Engineer: The target is a Fic family protein from Persicobacter: MRKFTYLSKASLLEIQATSINRFGGLHGIKSPEHEGLIDSVLSHIQNDDYYPDLVSKSTFLYWSLIKNHCFQDGNKRVALASVISFWFGNGVDPDRISDFVRDQGANLTENIAGGKVEREELYQIIAKVLDEPSAMQ

The starting nanobody, numbered sequentially like the target, is: DVQLQESGGGLVQAGGSLRLSCAASGSTFKPYMMGWWRQAPGKEREFVARITPGGLAELADSVKGRFTISIDSAENTLALQMNRLKPEDTAVYYCFAFFDDIYWGQGTQVTVSS

Predicted starting complex, target first:
Amino acid sequence: MRKFTYLSKASLLEIQATSINRFGGLHGIKSPEHEGLIDSVLSHIQNDDYYPDLVSKSTFLYWSLIKNHCFQDGNKRVALASVISFWFGNGVDPDRISDFVRDQGANLTENIAGGKVEREELYQIIAKVLDEPSAMQ
Amino acid sequence: DVQLQESGGGLVQAGGSLRLSCAASGSTFKPYMMGWWRQAPGKEREFVARITPGGLAELADSVKGRFTISIDSAENTLALQMNRLKPEDTAVYYCFAFFDDIYWGQGTQVTVSS
């Protein structure tokens, strides 16, 4: 069974701080309720019964960070940087990560936030980036 | 443009130690993360370690307990202390940094003789 390296909440807060230091805005998580949503997302992706592979874990992480809007500012940038950090820690081909960042990155994040990309479509996009079989195999 | 320069590679006997360094230049901002990948001859690139500017480190299972990663976030410089080296650690070690894009160094050779 493949073993995965997971992000911590502390890592997400540092990613948020880095984004704020570069682009401006307010540091931190909106509320204790939003902190609970972050804790839930980070716990859920560790459940291999529901999220058995890197594609499913990445999809849920990225989707949830965009949709839950848990930080004061920088939510889209945090979501993107977090999923990229997750991929680096789990041995994703660095050329594929670089291509994703250049070719899709911020545009995909905007389209998810705006409702133009649905969760099932995101799953297929991530499967292609990670070069892993879809759930249909 | 951000530029990365590795140093500290070389030849070492099994059981020995090396310390790799990576300096980032060309940005006034801290990266989201820095880290190390490696590629052994004829093999795919392999994650080794990553660290955030605040010092939160994550290492591959194959090197946990032997390698330590550290960062001087004020200088955007990265170090990898490699202890109890094994022949299977032989590889080119690449520094990476993630700012708004992903930047790679040219690599430094580490050779561990048995």

All structures and shifts in binding here are computed, not measured.

If the binder's tyrosine 32, in CDR1, were changed to threonine, would that be worth keeping?

Analyst: No, predicted binding declines sharply. Tyr32 lies against the target's helical residues Ile15, Thr18, Ser19 and Ala81, while threonine reaches only Ile15. A few contacts form and break elsewhere, but the likely cost is losing a ring broad enough to cover this patch.

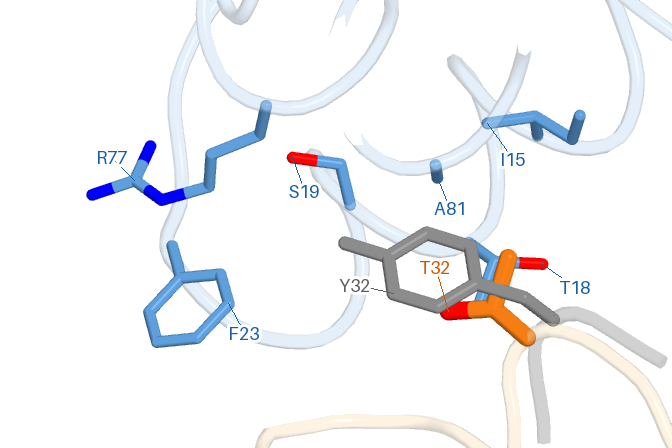
Tyrosine 32 to threonine near target Ile15, Thr18, Ser19 and Ala81, with the old side chain gray, the new one orange and target residues blue. In every panel, a dashed line is a polar contact in that particular model; only those that persist from model to model count as bonds in the text.

Engineer: Rate tyrosine 32 to arginine as a modification to the binder.

Analyst: Very harmful, by prediction. No reliable bound arrangement emerges, so there are no new contacts to read. Arginine is long, but a flexible, charged chain probably suits this uncharged patch poorly.

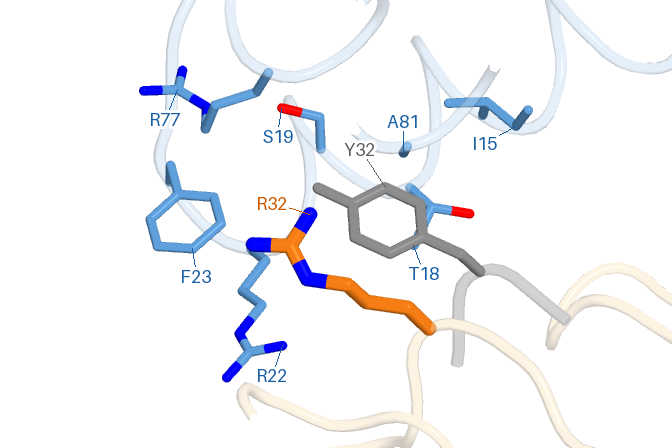
Tyrosine 32 to arginine, with target Ile15, Thr18, Ser19 and Arg22.

Engineer: Say what phenylalanine 99 to valine, in CDR3, does to the interaction.

Analyst: Nothing notable; the modelled interaction holds. Both side chains only graze the target's Arg22, so the ring seems to contribute little. The binder's Phe29 leaves Arg22 as its Lys30 moves in. The parent sequence stays.

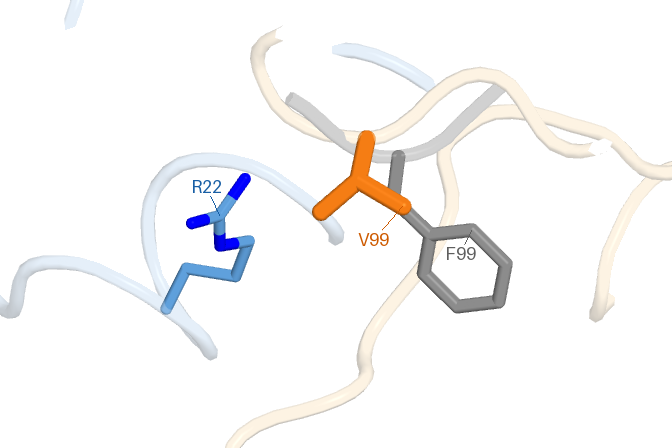
Phenylalanine 99 to valine beside target Arg22.

Engineer: Would you expect phenylalanine 99 to leucine to loosen the binder's hold?

Analyst: No, the predicted hold is essentially unchanged. Leucine also just brushes the target's Arg22, and the binder's Lys30 again takes over from Phe29. This peripheral position appears to tolerate different hydrophobic shapes. We keep phenylalanine.

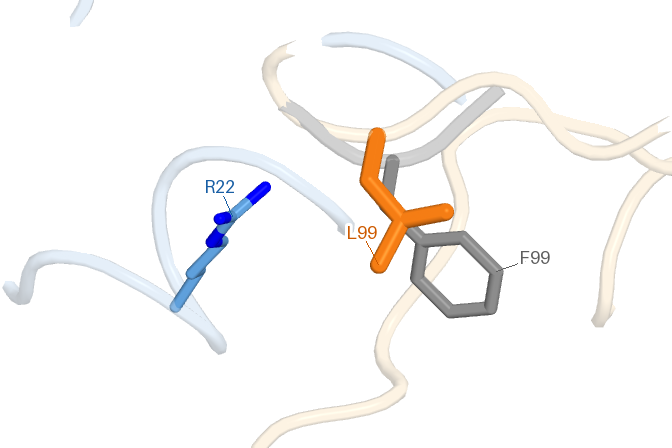
Phenylalanine 99 to leucine beside target Arg22.

Engineer: Would glycine 55 to aspartate, in CDR2, be worth adopting?

Analyst: Not especially; computed binding barely changes. Glycine skims the target's Glu14, and aspartate finds no lasting partner, so its charge probably sits harmlessly in solvent.

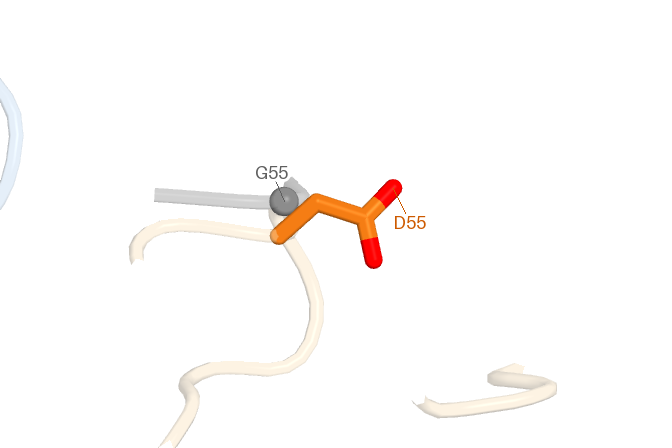
Glycine 55 to aspartate, with no target residue close enough to draw.

Engineer: How do you rate phenylalanine 96 to aspartate, in CDR3?

Analyst: Harmful, most likely. Phe96 rests against the target's Phe88, which aspartate hardly reaches, and the binder's Trp37 loses the target's Val92. A small charged group is presumably a poor substitute in an aromatic cluster.

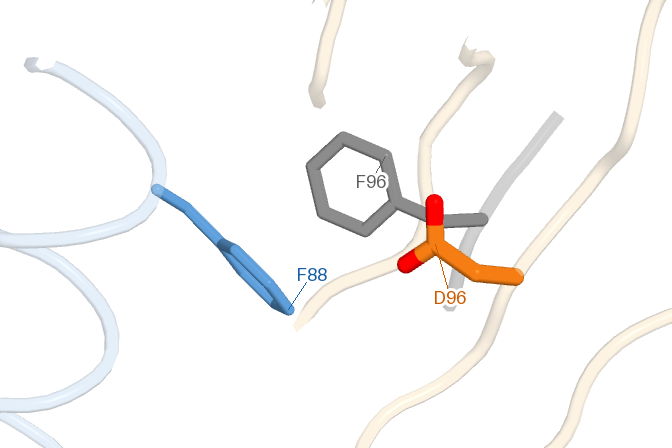
Phenylalanine 96 to aspartate beside target Phe88.

Engineer: What does tyrosine 32 to lysine do to the interaction?

Analyst: It is predicted to loosen it greatly. As with arginine, the complex cannot be placed with confidence. Length alone apparently cannot replace the ring's fit against the target's Ile15, Thr18, Ser19 and Ala81.

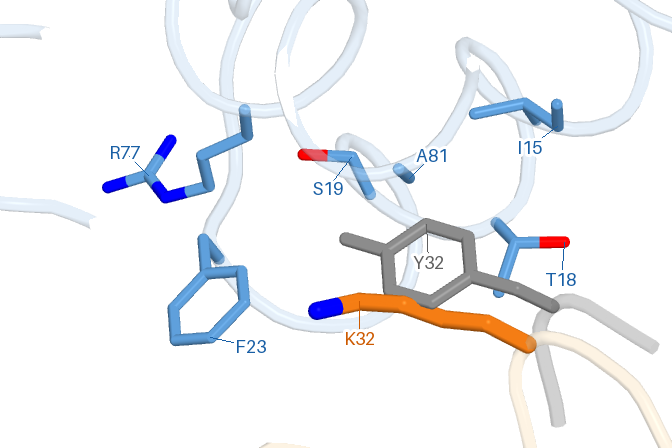
Tyrosine 32 to lysine, with target Ile15, Thr18, Ser19 and Ala81.

Engineer: Would you expect tyrosine 32 to serine, with aspartate 101 to lysine in CDR3, to loosen the hold?

Analyst: Yes, the predicted hold loosens severely. Ser32 retains only a glancing contact with the target's Thr18, and the binder's Asp100 loses its salt bridge to target Arg22. Position 101 grazes the target's Val101 either way. The earlier rounds point to the missing tyrosine, though this pair doesn't separate the two changes.

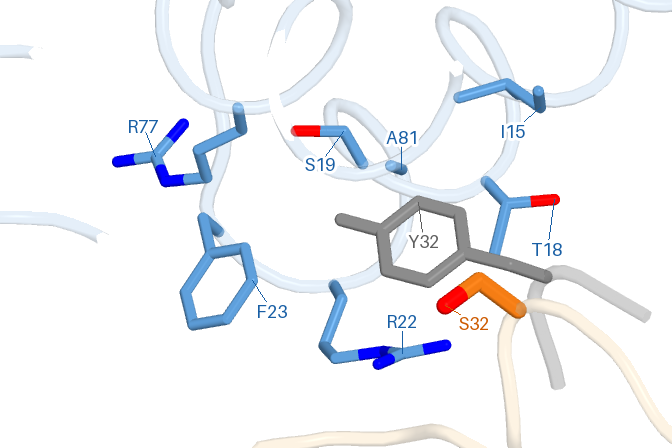
Tyrosine 32 to serine, with target Ile15, Thr18, Ser19 and Arg22.

Engineer: If threonine 52 to phenylalanine, in CDR2, were adopted, would it be worth keeping?

Analyst: Yes, predicted binding improves. Threonine hydrogen-bonds to the target's Glu14, whereas phenylalanine spreads across Ser11, Glu14 and Ile15. Covering that helix face seems to be worth more than one polar bond. This becomes the parent sequence.

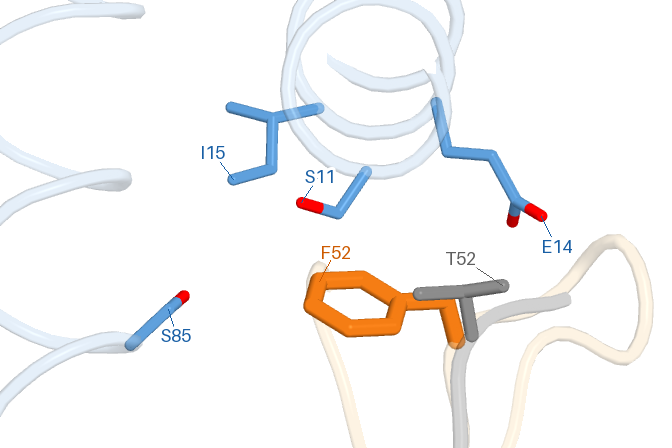
Threonine 52 to phenylalanine against target Ser11, Glu14 and Ile15.

Engineer: Rate glycine 54 to serine, in the same loop.

Analyst: Harmful, according to the prediction. Glycine bonds to the target's Glu14 through its backbone, and serine also hydrogen-bonds to Glu14, so the contacts don't explain the decline. The loop may need glycine's conformational freedom.

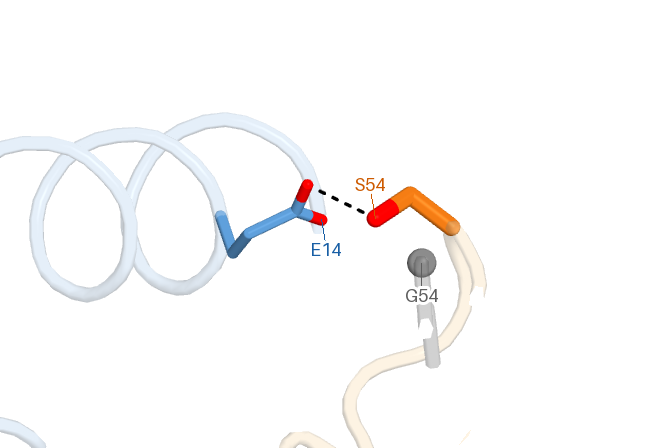
Glycine 54 to serine beside target Glu14.

Engineer: Say what phenylalanine 52 to serine, with proline 53 to lysine, does to the interaction.

Analyst: It loosens the modelled interaction greatly. Ser52 trades the ring's packing for a hydrogen bond to target Glu14. Pro53 skims the target's Glu14 and Thr18, while lysine skims Thr18 and Asn21. The binder's Asp61 also loses a salt bridge to target Lys3. Lost packing and a less rigid loop could both contribute.

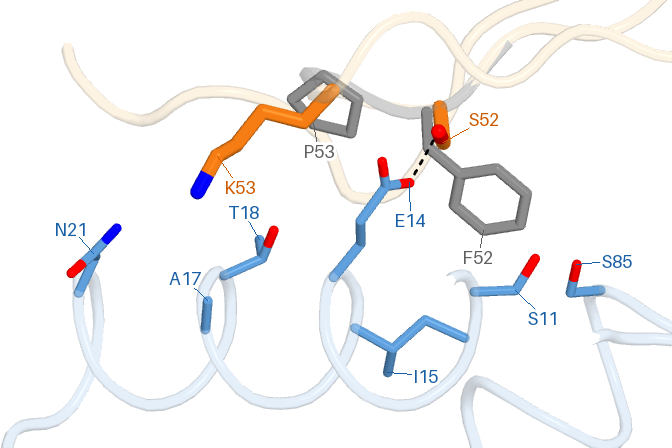
Phenylalanine 52 to serine and proline 53 to lysine, with target Ser11, Glu14, Ile15, Thr18 and Asn21.

Engineer: Would phenylalanine 29 to lysine in CDR1, with isoleucine 102 to leucine in CDR3, loosen the hold?

Analyst: Yes, it is expected to loosen. Phe29 leans on the target's Arg22, and lysine puts a like charge there instead. Leu102 keeps the target's Phe88 and Ile97 and adds Pro94 and Ser98, but the binder's Arg45 loses its salt bridge to target Asp95. Repulsion is a plausible cause, though neither change is tested alone.

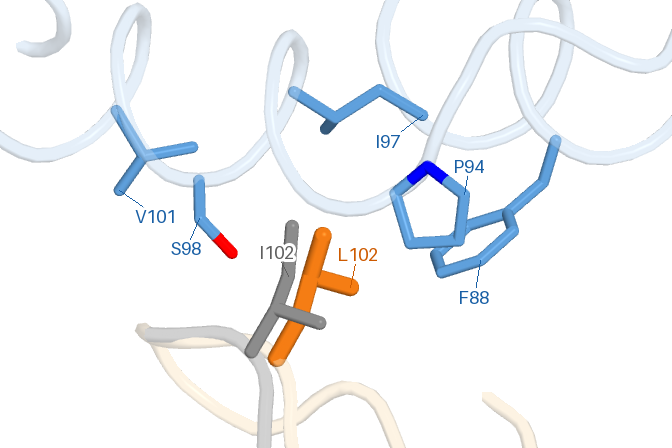
Isoleucine 102 to leucine, with target Phe88, Pro94, Ile97 and Ser98.

Engineer: Would phenylalanine 52 to arginine, with isoleucine 102 to asparagine, be worth adopting?

Analyst: No, computed binding falls steeply, and no dependable binding position is found. Both changes put polar groups where hydrophobic ones packed, around the target's Ile15 and against its Phe88 and Ile97. Either could be responsible.

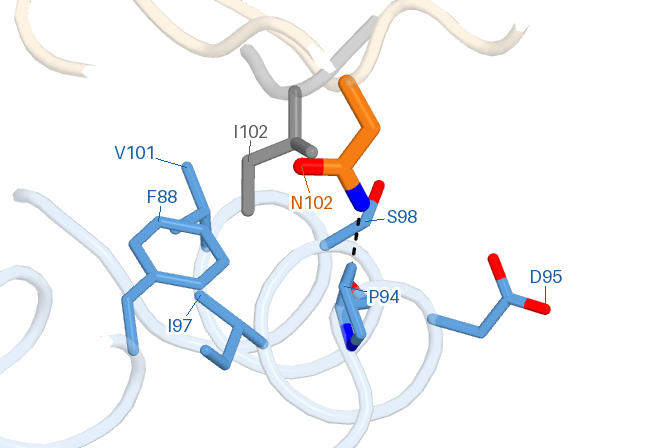
Isoleucine 102 to asparagine, with target Phe88, Pro94 and Ile97.

Engineer: Rate phenylalanine 29 to glutamine together with aspartate 100 to glutamine, in CDR3.

Analyst: Harmful, most likely. Gln29 still lies against the target's Arg22, but neutral Gln100 gives up the salt bridge to it and only brushes Arg22, Phe23 and Val101. The bridge from binder Asp61 to target Lys3 also goes. Lost charge pairing may matter, but so may the lost ring.

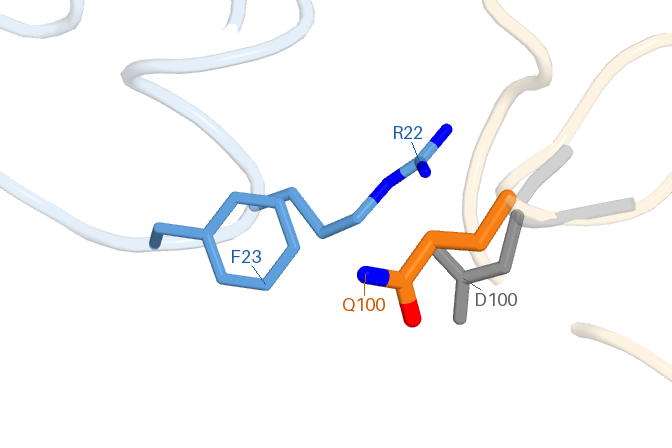
Aspartate 100 to glutamine near target Arg22 and Phe23.

Engineer: What does phenylalanine 98 to tyrosine, in CDR3, do to the interaction?

Analyst: Nothing notable in the prediction. Both rings sit on the target's Ala81 and Ile84, and the hydroxyl adds no contact. The parent sequence keeps phenylalanine.

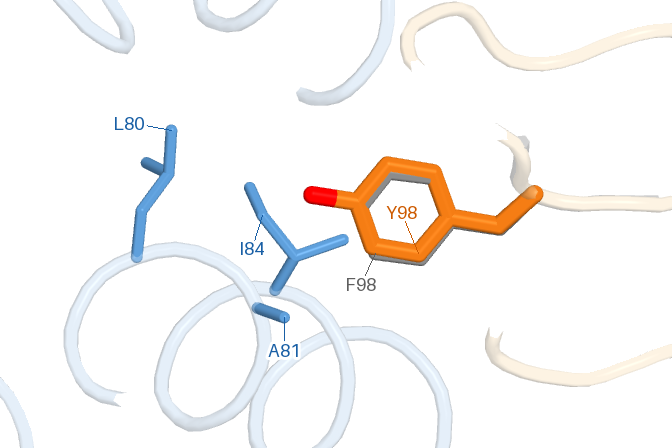
Phenylalanine 98 to tyrosine, with target Leu80, Ala81 and Ile84.

Engineer: Would you expect leucine 56 to threonine in CDR2, with isoleucine 102 to valine, to loosen the hold?

Analyst: No, the predicted hold tightens. Leu56 packs against the target's Ala10, Ser11 and Glu14, whereas threonine hydrogen-bonds to Glu14. The smaller Val102 keeps target Ile97, leaves Phe88 and gains Ser98.

Elsewhere, binder Arg50 bonds to the backbone of target Tyr6, binder Phe98 reaches target Val101, and the backbone of binder Phe99 bonds to target Arg22, which loses the binder's Phe29 and Asp100. The interface seems to resettle, and neither change can take sole credit. Both enter the parent sequence.

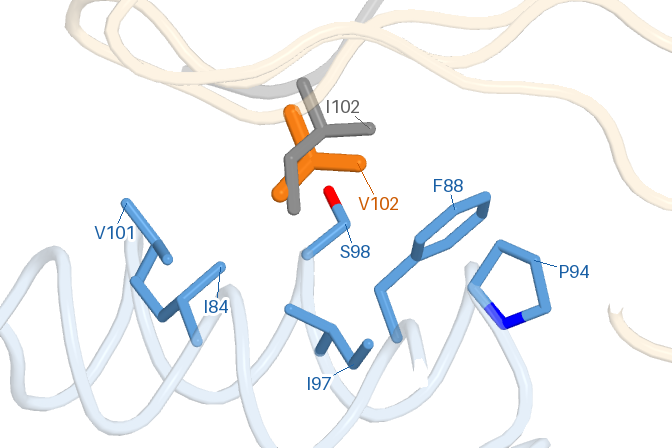
Isoleucine 102 to valine, with target Phe88, Ile97, Ser98 and Val101.

Engineer: If glycine 35 to aspartate, at the end of CDR1, were adopted, would it be worth keeping?

Analyst: No, predicted binding drops sharply. Either residue only grazes the target's Phe88, but binder Met33 loses that ring, and binder Arg45 loses target Asp93 and Pro94. New hydrogen bonds to the target's Ser11 and Ser85 don't compensate. An acid probably disturbs this crowded, hydrophobic spot.

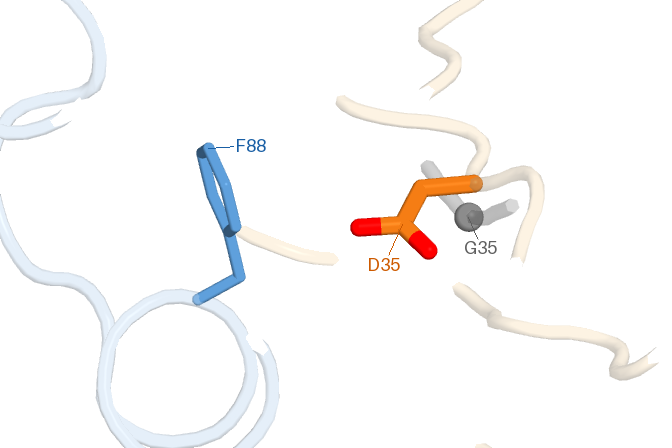
Glycine 35 to aspartate beside target Phe88.

Engineer: Rate phenylalanine 98 to tyrosine on the current parent sequence.

Analyst: Beneficial, by prediction, so it is kept. Both rings contact the target's Ala81, Ile84 and Val101, and the only gain is binder Pro53 against target Glu14, so the contacts offer little explanation. The same change was neutral before Thr56 and Val102 arrived, suggesting that its value depends on context.

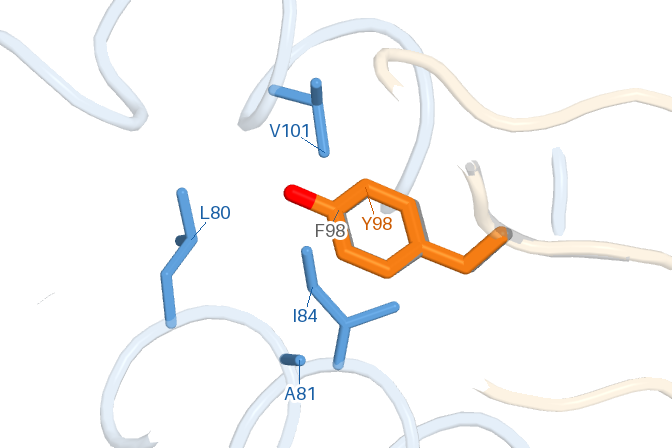
Phenylalanine 98 to tyrosine, with target Ala81, Ile84 and Val101.

Engineer: Which design is best overall?

Analyst: The one carrying Phe52, Thr56, Tyr98 and Val102, which has a confidently modelled interface and is predicted to bind far better than the start: DVQLQESGGGLVQAGGSLRLSCAASGSTFKPYMMGWWRQAPGKEREFVARIFPGGTAELADSVKGRFTISIDSAENTLALQMNRLKPEDTAVYYCFAYFDDVYWGQGTQVTVSS

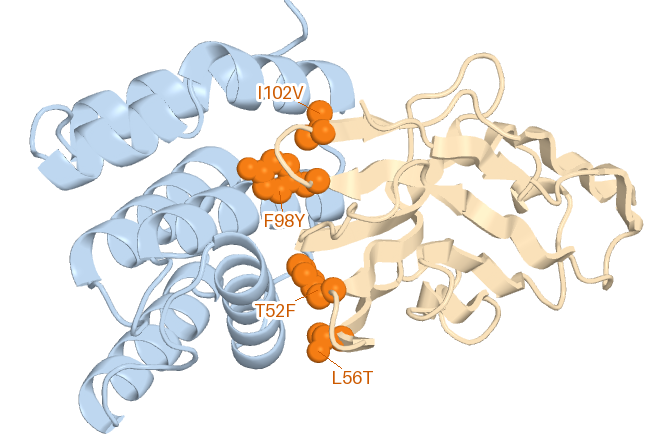
The final complex, with the target pale blue, the binder pale orange and the side chains that differ from the start as orange spheres.

Engineer: What does this target want from a binder?

Analyst: The predictions favor aromatic rings on its helices: binder Tyr32 over target Ile15, Thr18, Ser19 and Ala81; binder Phe52 over target Ser11, Glu14 and Ile15; and binder Tyr98 over target Ala81, Ile84 and Val101. The target's Phe88 suits hydrophobic neighbors, here the binder's Met33, Trp37, Phe47 and Phe96.

Target Glu14 takes hydrogen bonds from the binder's Gly54 backbone and Thr56, the latter favored in combination with a compact Val102 against target Ile97 and Ser98. Binder positions 55 and 99 tolerate the changes tried.

The predictions argue against small or positively charged residues at binder position 32, aspartate at 35 or 96, and serine at 54. Less certainly, since the evidence comes from paired changes, they also discourage serine or arginine at 52, asparagine at 102, and a positive charge facing the target's Arg22 from position 29.